# Editing a minibinder against a thioredoxin domain-containing protein

The surface this binder covers is a cluster of loops and a short helical stretch, where exposed proline and phenylalanine side chains lie among histidines, lysines and an arginine. It belongs to a thioredoxin domain-containing protein from Streptophytina, and the binder is an 88-residue minibinder that meets it mainly with beta strands.

Target sequence: MAAPATVTFAGANSVVVGISLLSSPRILAAKGSHFLSPSSFSKFNLDFAPLHQRTSLPSTKLVVRAARTESKGLSLGFRPPDFQLPEPLTGKVWTLEDFESYPALLVMFICNHCPFVKLLKKDFVKLSNFYMKKGLAVVAISSNSASTHPQDGPEFMAEEAKIFQYPFPYLYDETQDVARDFGAVCTPEFFLFKKDGRRPFELVYHGQFDDSRPSNGVPVTGRDLSLAIDCVLSGQPVSSVQKPSVGCSIKWHPETNL

Starting binder: MKRFIITKPGEEKTFEDEDGNRYKLIYEEDGELILFVTLKLPDRIIELIVTAYRVEEGYLVDIDLYDIKKGELLWYEPFYTKEVVIIQ

Structure prediction before any mutation:
Amino acid sequence: MAAPATVTFAGANSVVVGISLLSSPRILAAKGSHFLSPSSFSKFNLDFAPLHQRTSLPSTKLVVRAARTESKGLSLGFRPPDFQLPEPLTGKVWTLEDFESYPALLVMFICNHCPFVKLLKKDFVKLSNFYMKKGLAVVAISSNSASTHPQDGPEFMAEEAKIFQYPFPYLYDETQDVARDFGAVCTPEFFLFKKDGRRPFELVYHGQFDDSRPSNGVPVTGRDLSLAIDCVLSGQPVSSVQKPSVGCSIKWHPETNL
Amino acid sequence: MKRFIITKPGEEKTFEDEDGNRYKLIYEEDGELILFVTLKLPDRIIELIVTAYRVEEGYLVDIDLYDIKKGELLWYEPFYTKEVVIIQ
């Protein structure tokens, strides 16, 4: 039996995260009837807040607790919500109308720090450069809270766009209303819209970039997204079988009035 | 029990057990610590992601738990700690 990997975090009021893996029949026994919850994690010897240790943070109340039990696939035909967002690099304010003349629009939810985004960054820049010459409009949006994750704030967004020479506007969703309107939950997340002649944009692809993840060593190719874009630009139907994107959760603003 | 020793930015360690579960620990150049645990179960793949971000006086830790096949976030828990200790 291979030994489990253990990562332990300790603080002034002791929070211990010990992960004991690999030999847990209890994980298998719990899978059949229950969604995973804090009590289910006790089988992994995980010690999460709001456990005893989290009560040691009395003057700061982090209210955000996102126990998401399921993600509905976006309905094909979803229209992009309007947005009006600043681009930190240039100070320009962008709207959906700025892209309405294009036959196709890719909206990417990303951030600076997420390891899933860092893995793909060079390749979604290359993909964007290639397809923008073929009539694809591209926009990227960061909705992460700068108050909890300052490395994702607008100053760092401007630096990121400059260093990596983003060919698309990289917009700051400070209120997170745009992420909520799109139903975005993670970074990276991809929304591909097409327009048939004079008809409004309609969602046709809401799936992964490819099979790569930081954790699995699969090479980055962009194949899933590029195939969908090829279909849109050539007038071919996009497959209805779309693998979901996986990434870091969007970092929602905490409740700060405590 | 397999333990990882990571002492400098840019290091990463990977281990895969005989059941195909994968463990990856990354020490990023900016000081961020990331643990991926990929559990291969008979009917699904579960991924645990623990990320510790350096903040002004400690670490903000994010815990994300995914059903990979469904693309479903099962659990998200942020917390603050002053210290991160990696046990060998």

Every structure and every effect on binding described here is a computed prediction, not a measurement. Each variant is compared with the parent, the best design so far. Edits always name binder residues.

## Tyr53Trp and Leu60Arg

Q: The binder's Tyr53 hydrogen-bonds to target His113 and lies against it and His149, while its Leu60 rests on target Thr148 and His149. What happens with tryptophan and arginine in their places?

A: Binding is predicted to weaken greatly, and the parent stays. No reliable pose emerges, so there are no new contacts to read. Added bulk and charge may suit this histidine patch poorly, but neither edit is tested alone.

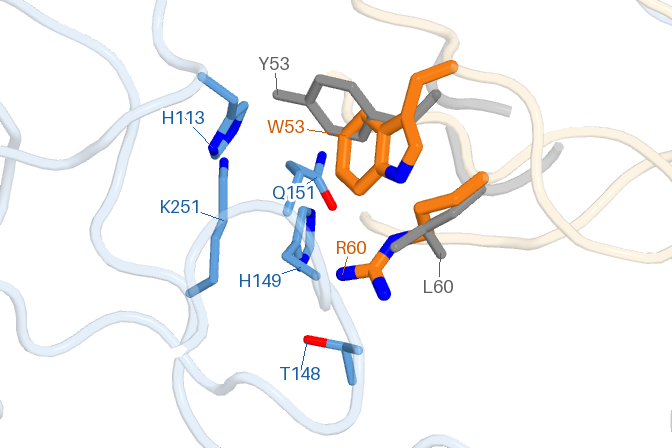
Tyr53Trp and Leu60Arg are overlaid on the parent's pose near target His113, Thr148 and His149, with old side chains gray, new ones orange and target residues blue. These views use one predicted model apiece and draw its polar contacts as dashes; a bond that most other predictions lack is treated as absent in the text.

## Lys2Arg and Tyr76Lys

Q: The binder's Lys2 has no steady contact, whereas its Tyr76 packs against target Val64, Ser249 and Lys251. How do arginine at 2 and lysine at 76 fare?

A: The variant scores far below the parent and is dropped. Its placement on the target is too uncertain to interpret. Tyr76Lys is the likelier cause, since it removes a packing ring and puts positive charge near target Lys251.

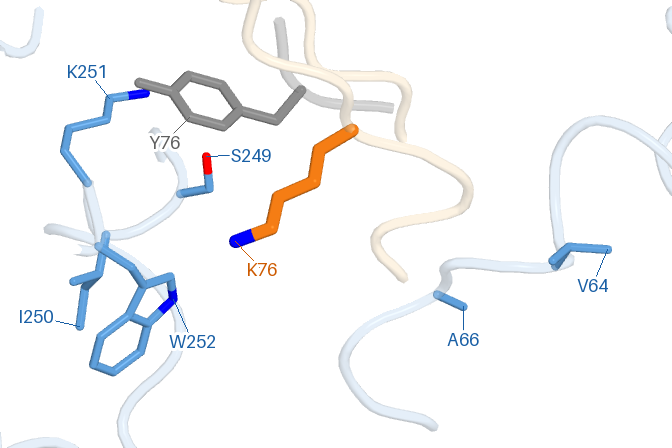
Tyr76Lys is shown near target Val64, Ser249 and Lys251.

## Lys2Pro and Val85Ile

Q: Neither Lys2 nor Val85, both in binder loops, touches the target steadily. What do proline and isoleucine do there?

A: The pair is predicted to be harmless but no improvement, and is not kept. Pro2 makes no steady contact, while Ile85 reaches target Ser14, Val15 and Val16. The pose shifts and binder Tyr53 loses its hydrogen bond, perhaps offsetting any gain.

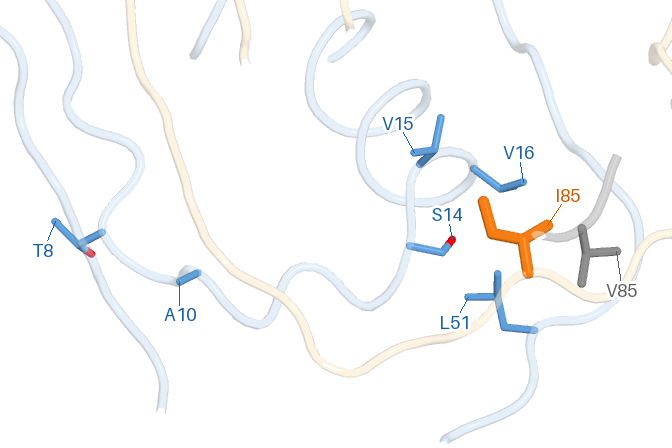
Val85Ile is shown beside target Ser14, Val15 and Val16.

## Leu73Thr and Leu74Asp

Q: In the binder's sixth strand, Leu73 grazes target Arg68, Thr69 and Ser249, and Leu74 has no steady partner. What if they become threonine and aspartate?

A: This variant is expected to be a weaker binder, so the parent stands. Thr73 makes only glancing contacts, and Asp74 meets target Phe35 and forms a salt bridge with Arg65. However, the shifted binder loses salt bridges to target Lys118 and Arg213 and a hydrogen bond to Gly247. The new ion pair apparently cannot repay those losses.

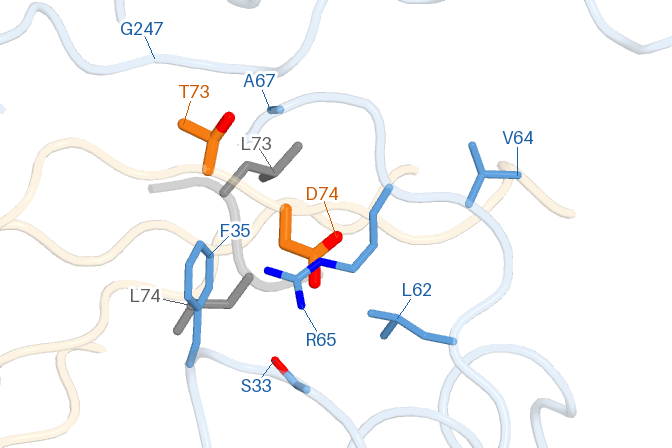
Leu73Thr and Leu74Asp are shown near target Phe35, Arg65 and Ala67.

## Tyr66Trp and Lys82Asp

Q: The binder's Tyr66, in strand five, lies on target Val246 and Gly247 and hydrogen-bonds to the Gly247 backbone. Its loop residue Lys82 has no steady contact. What follows from tryptophan at 66 and aspartate at 82?

A: The edits are predicted to strengthen binding greatly, and this variant becomes the parent. Trp66 keeps the old contacts and adds target Cys186, while Asp82 has no steady partner. In the shifted pose, binder Asp64 gains a hydrogen bond to the target's Ser249 backbone, though Tyr53 lets go of target His113. The broader ring, the new pose or the reversed charge could each contribute, and the contacts do not separate them.

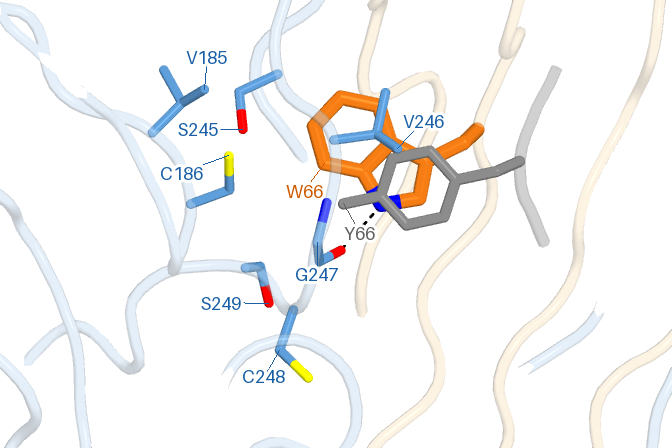
Tyr66Trp is shown against target Cys186, Val246 and Gly247.

## Phe36Leu and Leu65Phe

Q: The binder's Phe36, in strand three, spans target Pro115, Phe116, Pro214 and Ser215, while its Leu65 has no steady contact. What comes of swapping the two residue types?

A: The swap is predicted to be harmful and is discarded. Leu36 keeps only target Pro214 and Ser215, and Phe65 finds target Phe41. A flat ring probably bridges the two proline-bearing patches better than leucine can, although the second edit and a shifted pose may also matter.

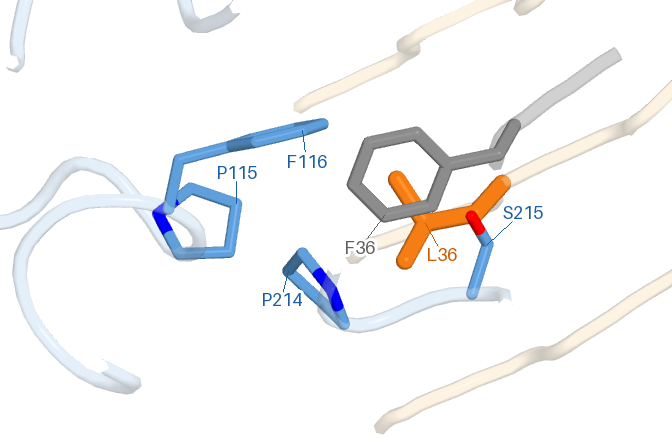
Phe36Leu is shown among target Pro115, Phe116, Pro214 and Ser215.

## Trp66Val and Phe79Trp

Q: The binder's Trp66 covers target Cys186, Val246 and Gly247, and its Phe79 just brushes target Leu62. How does the design respond to valine at 66 and tryptophan at 79?

A: It scores level with the parent, which is retained. Val66 only grazes target Gly247, and Trp79 only grazes target Leu51. The binder repositions, with its Asp64 reaching target Cys248 and its Asp82 pairing with target Arg54. These gains may compensate, so a large ring at 66 appears not to be essential.

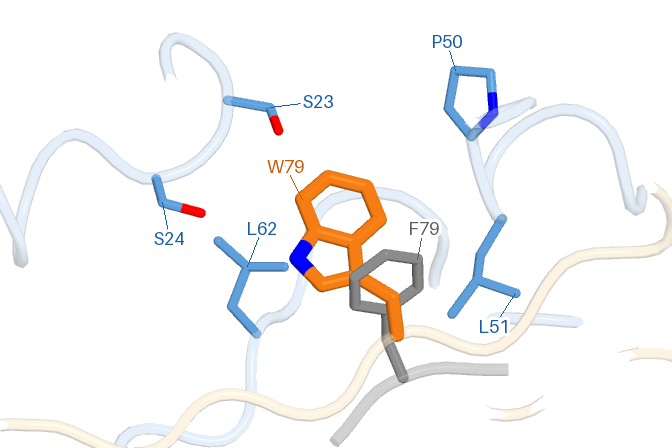
Phe79Trp is shown near target Leu51 and Leu62, with the old binder overlaid on the new pose.

## Ile6Leu and Pro78Thr

Q: The binder's Ile6 sits in a loop without steady contact, and its Pro78, in strand six, rests on target Val64. What do leucine at 6 and threonine at 78 bring?

A: This variant is expected to be a stronger binder and takes over as parent. Leu6 has no steady contact, but Thr78 forms backbone hydrogen bonds with target Val63 and Val64 and packs on Val63. Proline lacks a backbone NH, so replacing it plausibly lets the strands pair. Binder Tyr53 also regains target His113 as the pose shifts, and neither edit is isolated.

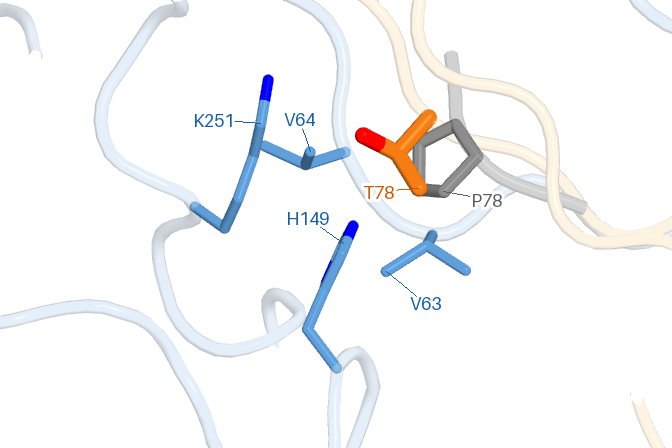
Pro78Thr is shown alongside target Val63 and Val64.

## Ile68Leu and Gln88Asn

Q: The binder's loop residue Ile68 lies against target Arg213 and Val246, and its terminal Gln88 has no steady partner. Do leucine and asparagine make a difference?

A: Predicted binding is essentially unchanged, and the edits are left behind. Leu68 touches the same two residues and Asn88 remains unengaged. Either aliphatic shape seems to suit position 68.

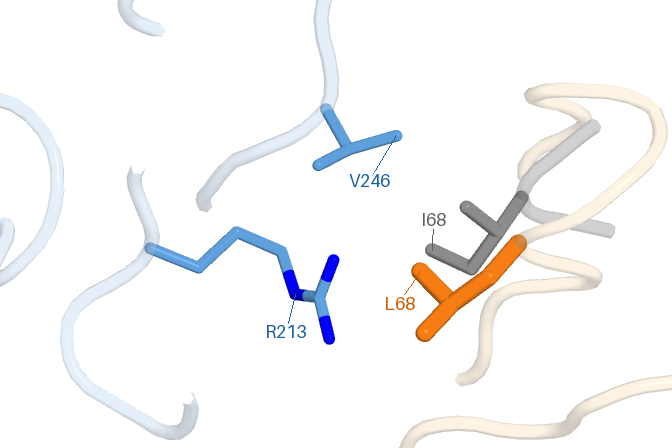
Ile68Leu is shown beside target Arg213 and Val246.

## Val50Ile and Ile87Thr

Q: The binder's Val50, in strand four, touches target Val17, and Ile87 in its tail touches target Ala49. What about isoleucine at 50 and threonine at 87?

A: The variant scores about the same as the parent and is not adopted. Ile50 has no steady contact, and Thr87 merely skims target Thr8. The two lost contacts probably contribute little.

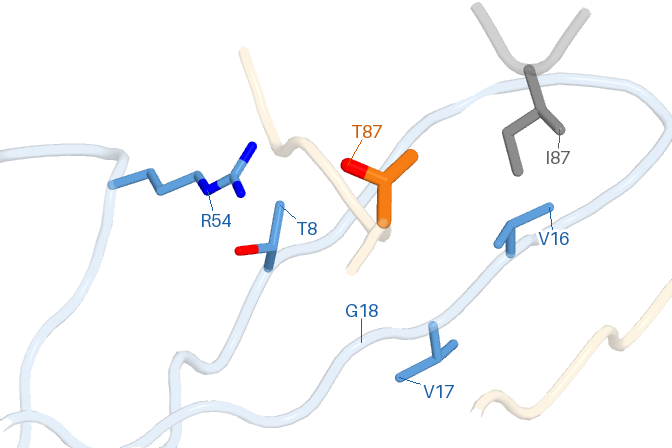
Ile87Thr is shown near target Thr8 and Val17, with the old binder overlaid on the new pose.

## Lys2Arg and Ile63Val

Q: Neither the binder's Lys2 nor its Ile63, in strand five, has a steady target partner. What is the effect of arginine and valine?

A: They are predicted to be harmless, with no gain to carry forward. Arg2 brushes target Ala12 and Val63 of the binder stays unengaged. Tolerance of Lys2Arg here, albeit in a different parent, points further toward Tyr76Lys as the cause of the earlier drop.

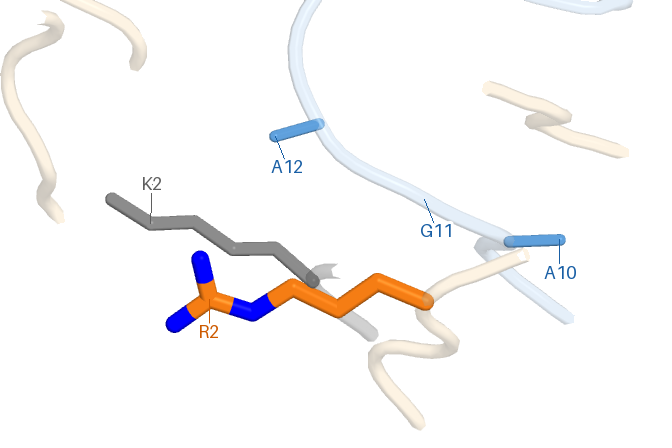
Lys2Arg is shown near target Ala10, Gly11 and Ala12, with the old binder overlaid on the new pose.

## Val50Ile and Trp75Phe

Q: The binder's Val50 contacts target Val17, and its Trp75, in strand six, lies along target Arg65, Ala66 and Ala67. How do isoleucine and phenylalanine compare?

A: The variant is expected to bind about as well, and the parent stays. Ile50 moves to target Ile19, while Phe75 touches target Ile27 and Arg65. One set of packing contacts seems to substitute for another.

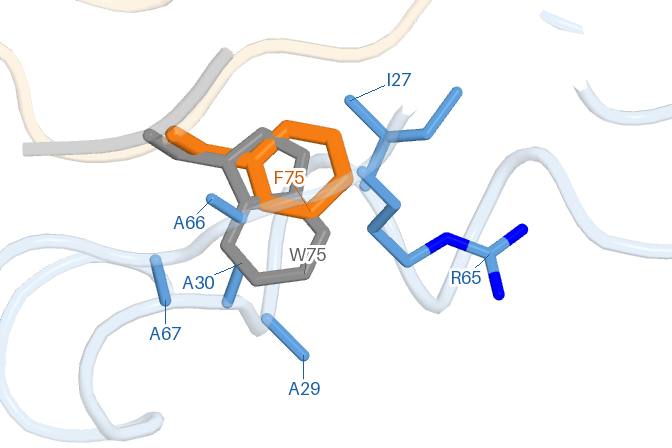
Trp75Phe is shown near target Ile27, Arg65, Ala66 and Ala67.

## Trp75Phe and Val85Ile

Q: The binder's Trp75 covers target Arg65 through Ala67, and its Val85 grazes target Ser14. What if phenylalanine at 75 is paired with isoleucine at 85?

A: The pair is predicted to be neutral and is set aside. Phe75 now has no steady contact, and Ile85 just reaches target Ala5. Both variants with Phe75 suggest that the tryptophan's packing is dispensable.

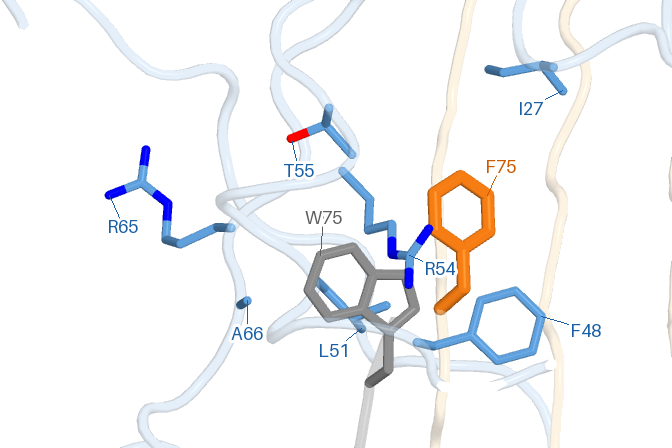
Trp75Phe is shown near target Ile27, Arg65 and Ala66.

## Arg3Lys and Tyr23Val

Q: The binder's loop residue Arg3 forms a salt bridge with target Asp47, while its Tyr23, in strand two, has no steady contact. What do lysine and valine change?

A: The variant scores on a par with the parent, which remains. Lys3 loses the bridge, and Val23 packs against target Ile19 and Phe44. Either the bridge matters little or the new packing offsets its loss.

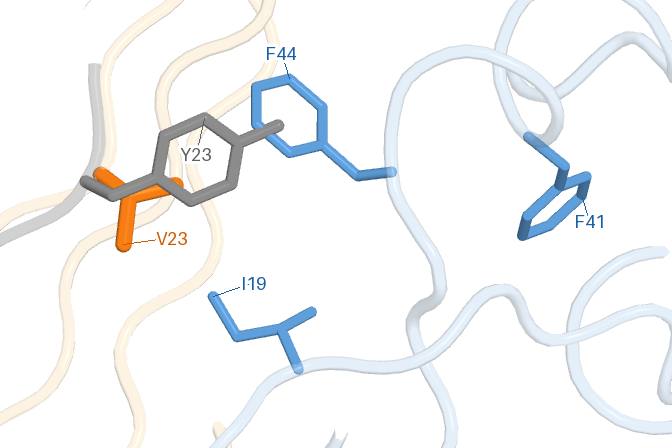
Tyr23Val is shown near target Ile19, Phe41 and Phe44.

## Leu74Gln and Glu83Leu

Q: The binder's Leu74 shares a backbone hydrogen bond with target Arg68, and its loop residue Glu83 skims target Ser14, Arg54 and Pro58. How do glutamine and leucine fare?

A: Binding is predicted neither to strengthen nor to weaken, and the edits are not kept. Gln74 preserves the bond, as suits an interaction made by the main chain. Leu83 settles on target Pro58 without evident benefit.

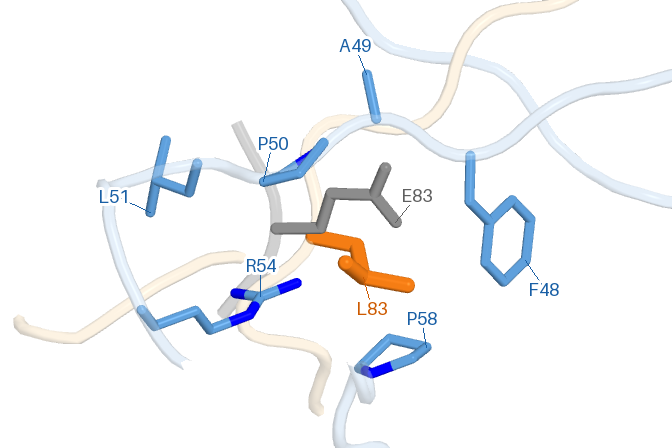
Glu83Leu is shown near target Arg54 and Pro58, with the old binder overlaid on the new pose.

## Arg3Glu and Asp30Glu

Q: In the binder's loops, Arg3 pairs with target Asp47 and Asp30 with target Lys118. What happens when both become glutamate?

A: The change is predicted to be harmless, and the parent is unchanged. Neither glutamate makes a steady contact, but binder Glu28 takes up a salt bridge with target Lys118. Neighbouring acids seem able to cover for each other, and the bridge to target Asp47 again looks optional.

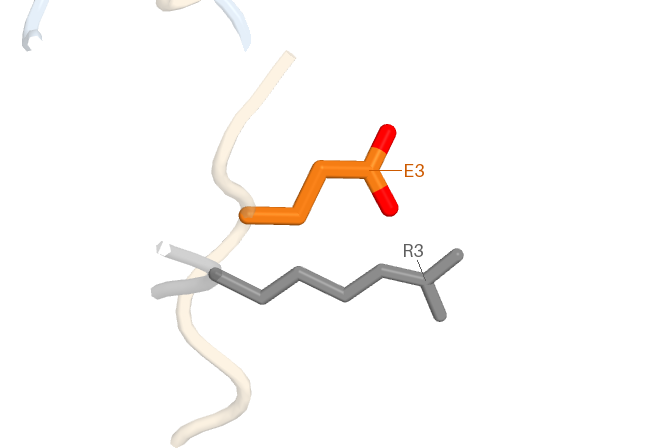
Arg3Glu is shown with the old binder overlaid on the new pose and no target residue close enough to draw.

## What the target wants

The best design carries Ile6Leu, Tyr66Trp, Pro78Thr and Lys82Asp. It scores far above the start, and its interface is predicted with confidence.

Final binder: MKRFILTKPGEEKTFEDEDGNRYKLIYEEDGELILFVTLKLPDRIIELIVTAYRVEEGYLVDIDLWDIKKGELLWYETFYTDEVVIIQ

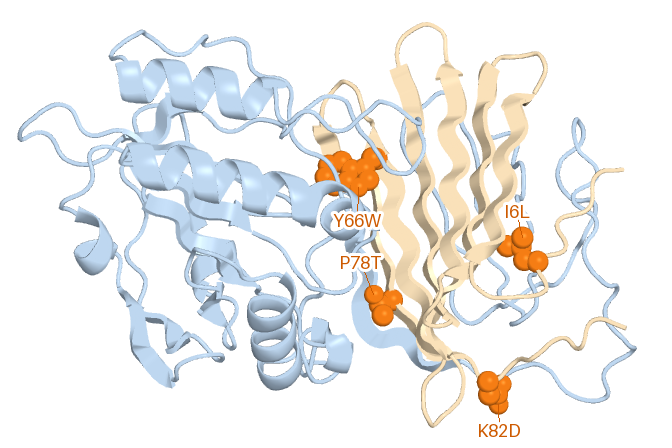
The final complex shows the target in pale blue, the binder in pale orange and the side chains that differ from the start as orange spheres.

The predictions favor aromatic side chains at three binder positions: Phe36 across target Pro115, Phe116 and Pro214, Tyr53 at target His113 and His149, and Tyr76 against target Ala66, Ser249 and Trp252. Tryptophan at 66 fits target Cys186, Val246 and Gly247, though valine is tolerated alongside Phe79Trp. Aliphatic residues suit positions 60 and 68.

The modelled interface also sets binder acids against target bases: Asp30 and Glu32 at Lys118, Glu47 at Arg213, and Asp62 and Asp64 at Lys251. Along its sixth strand and the following loop, the binder pairs backbones with the target from Ser59 to Arg68, which favors a residue with a free NH, such as threonine, at 78.

The predictions argue against proline at 78, lysine at 76, leucine at 36, tryptophan at 53 with arginine at 60, and threonine at 73 with aspartate at 74, though each lesson comes from paired edits. Extra contacts between the binder's ends and the target's N-terminal stretch bring little predicted gain.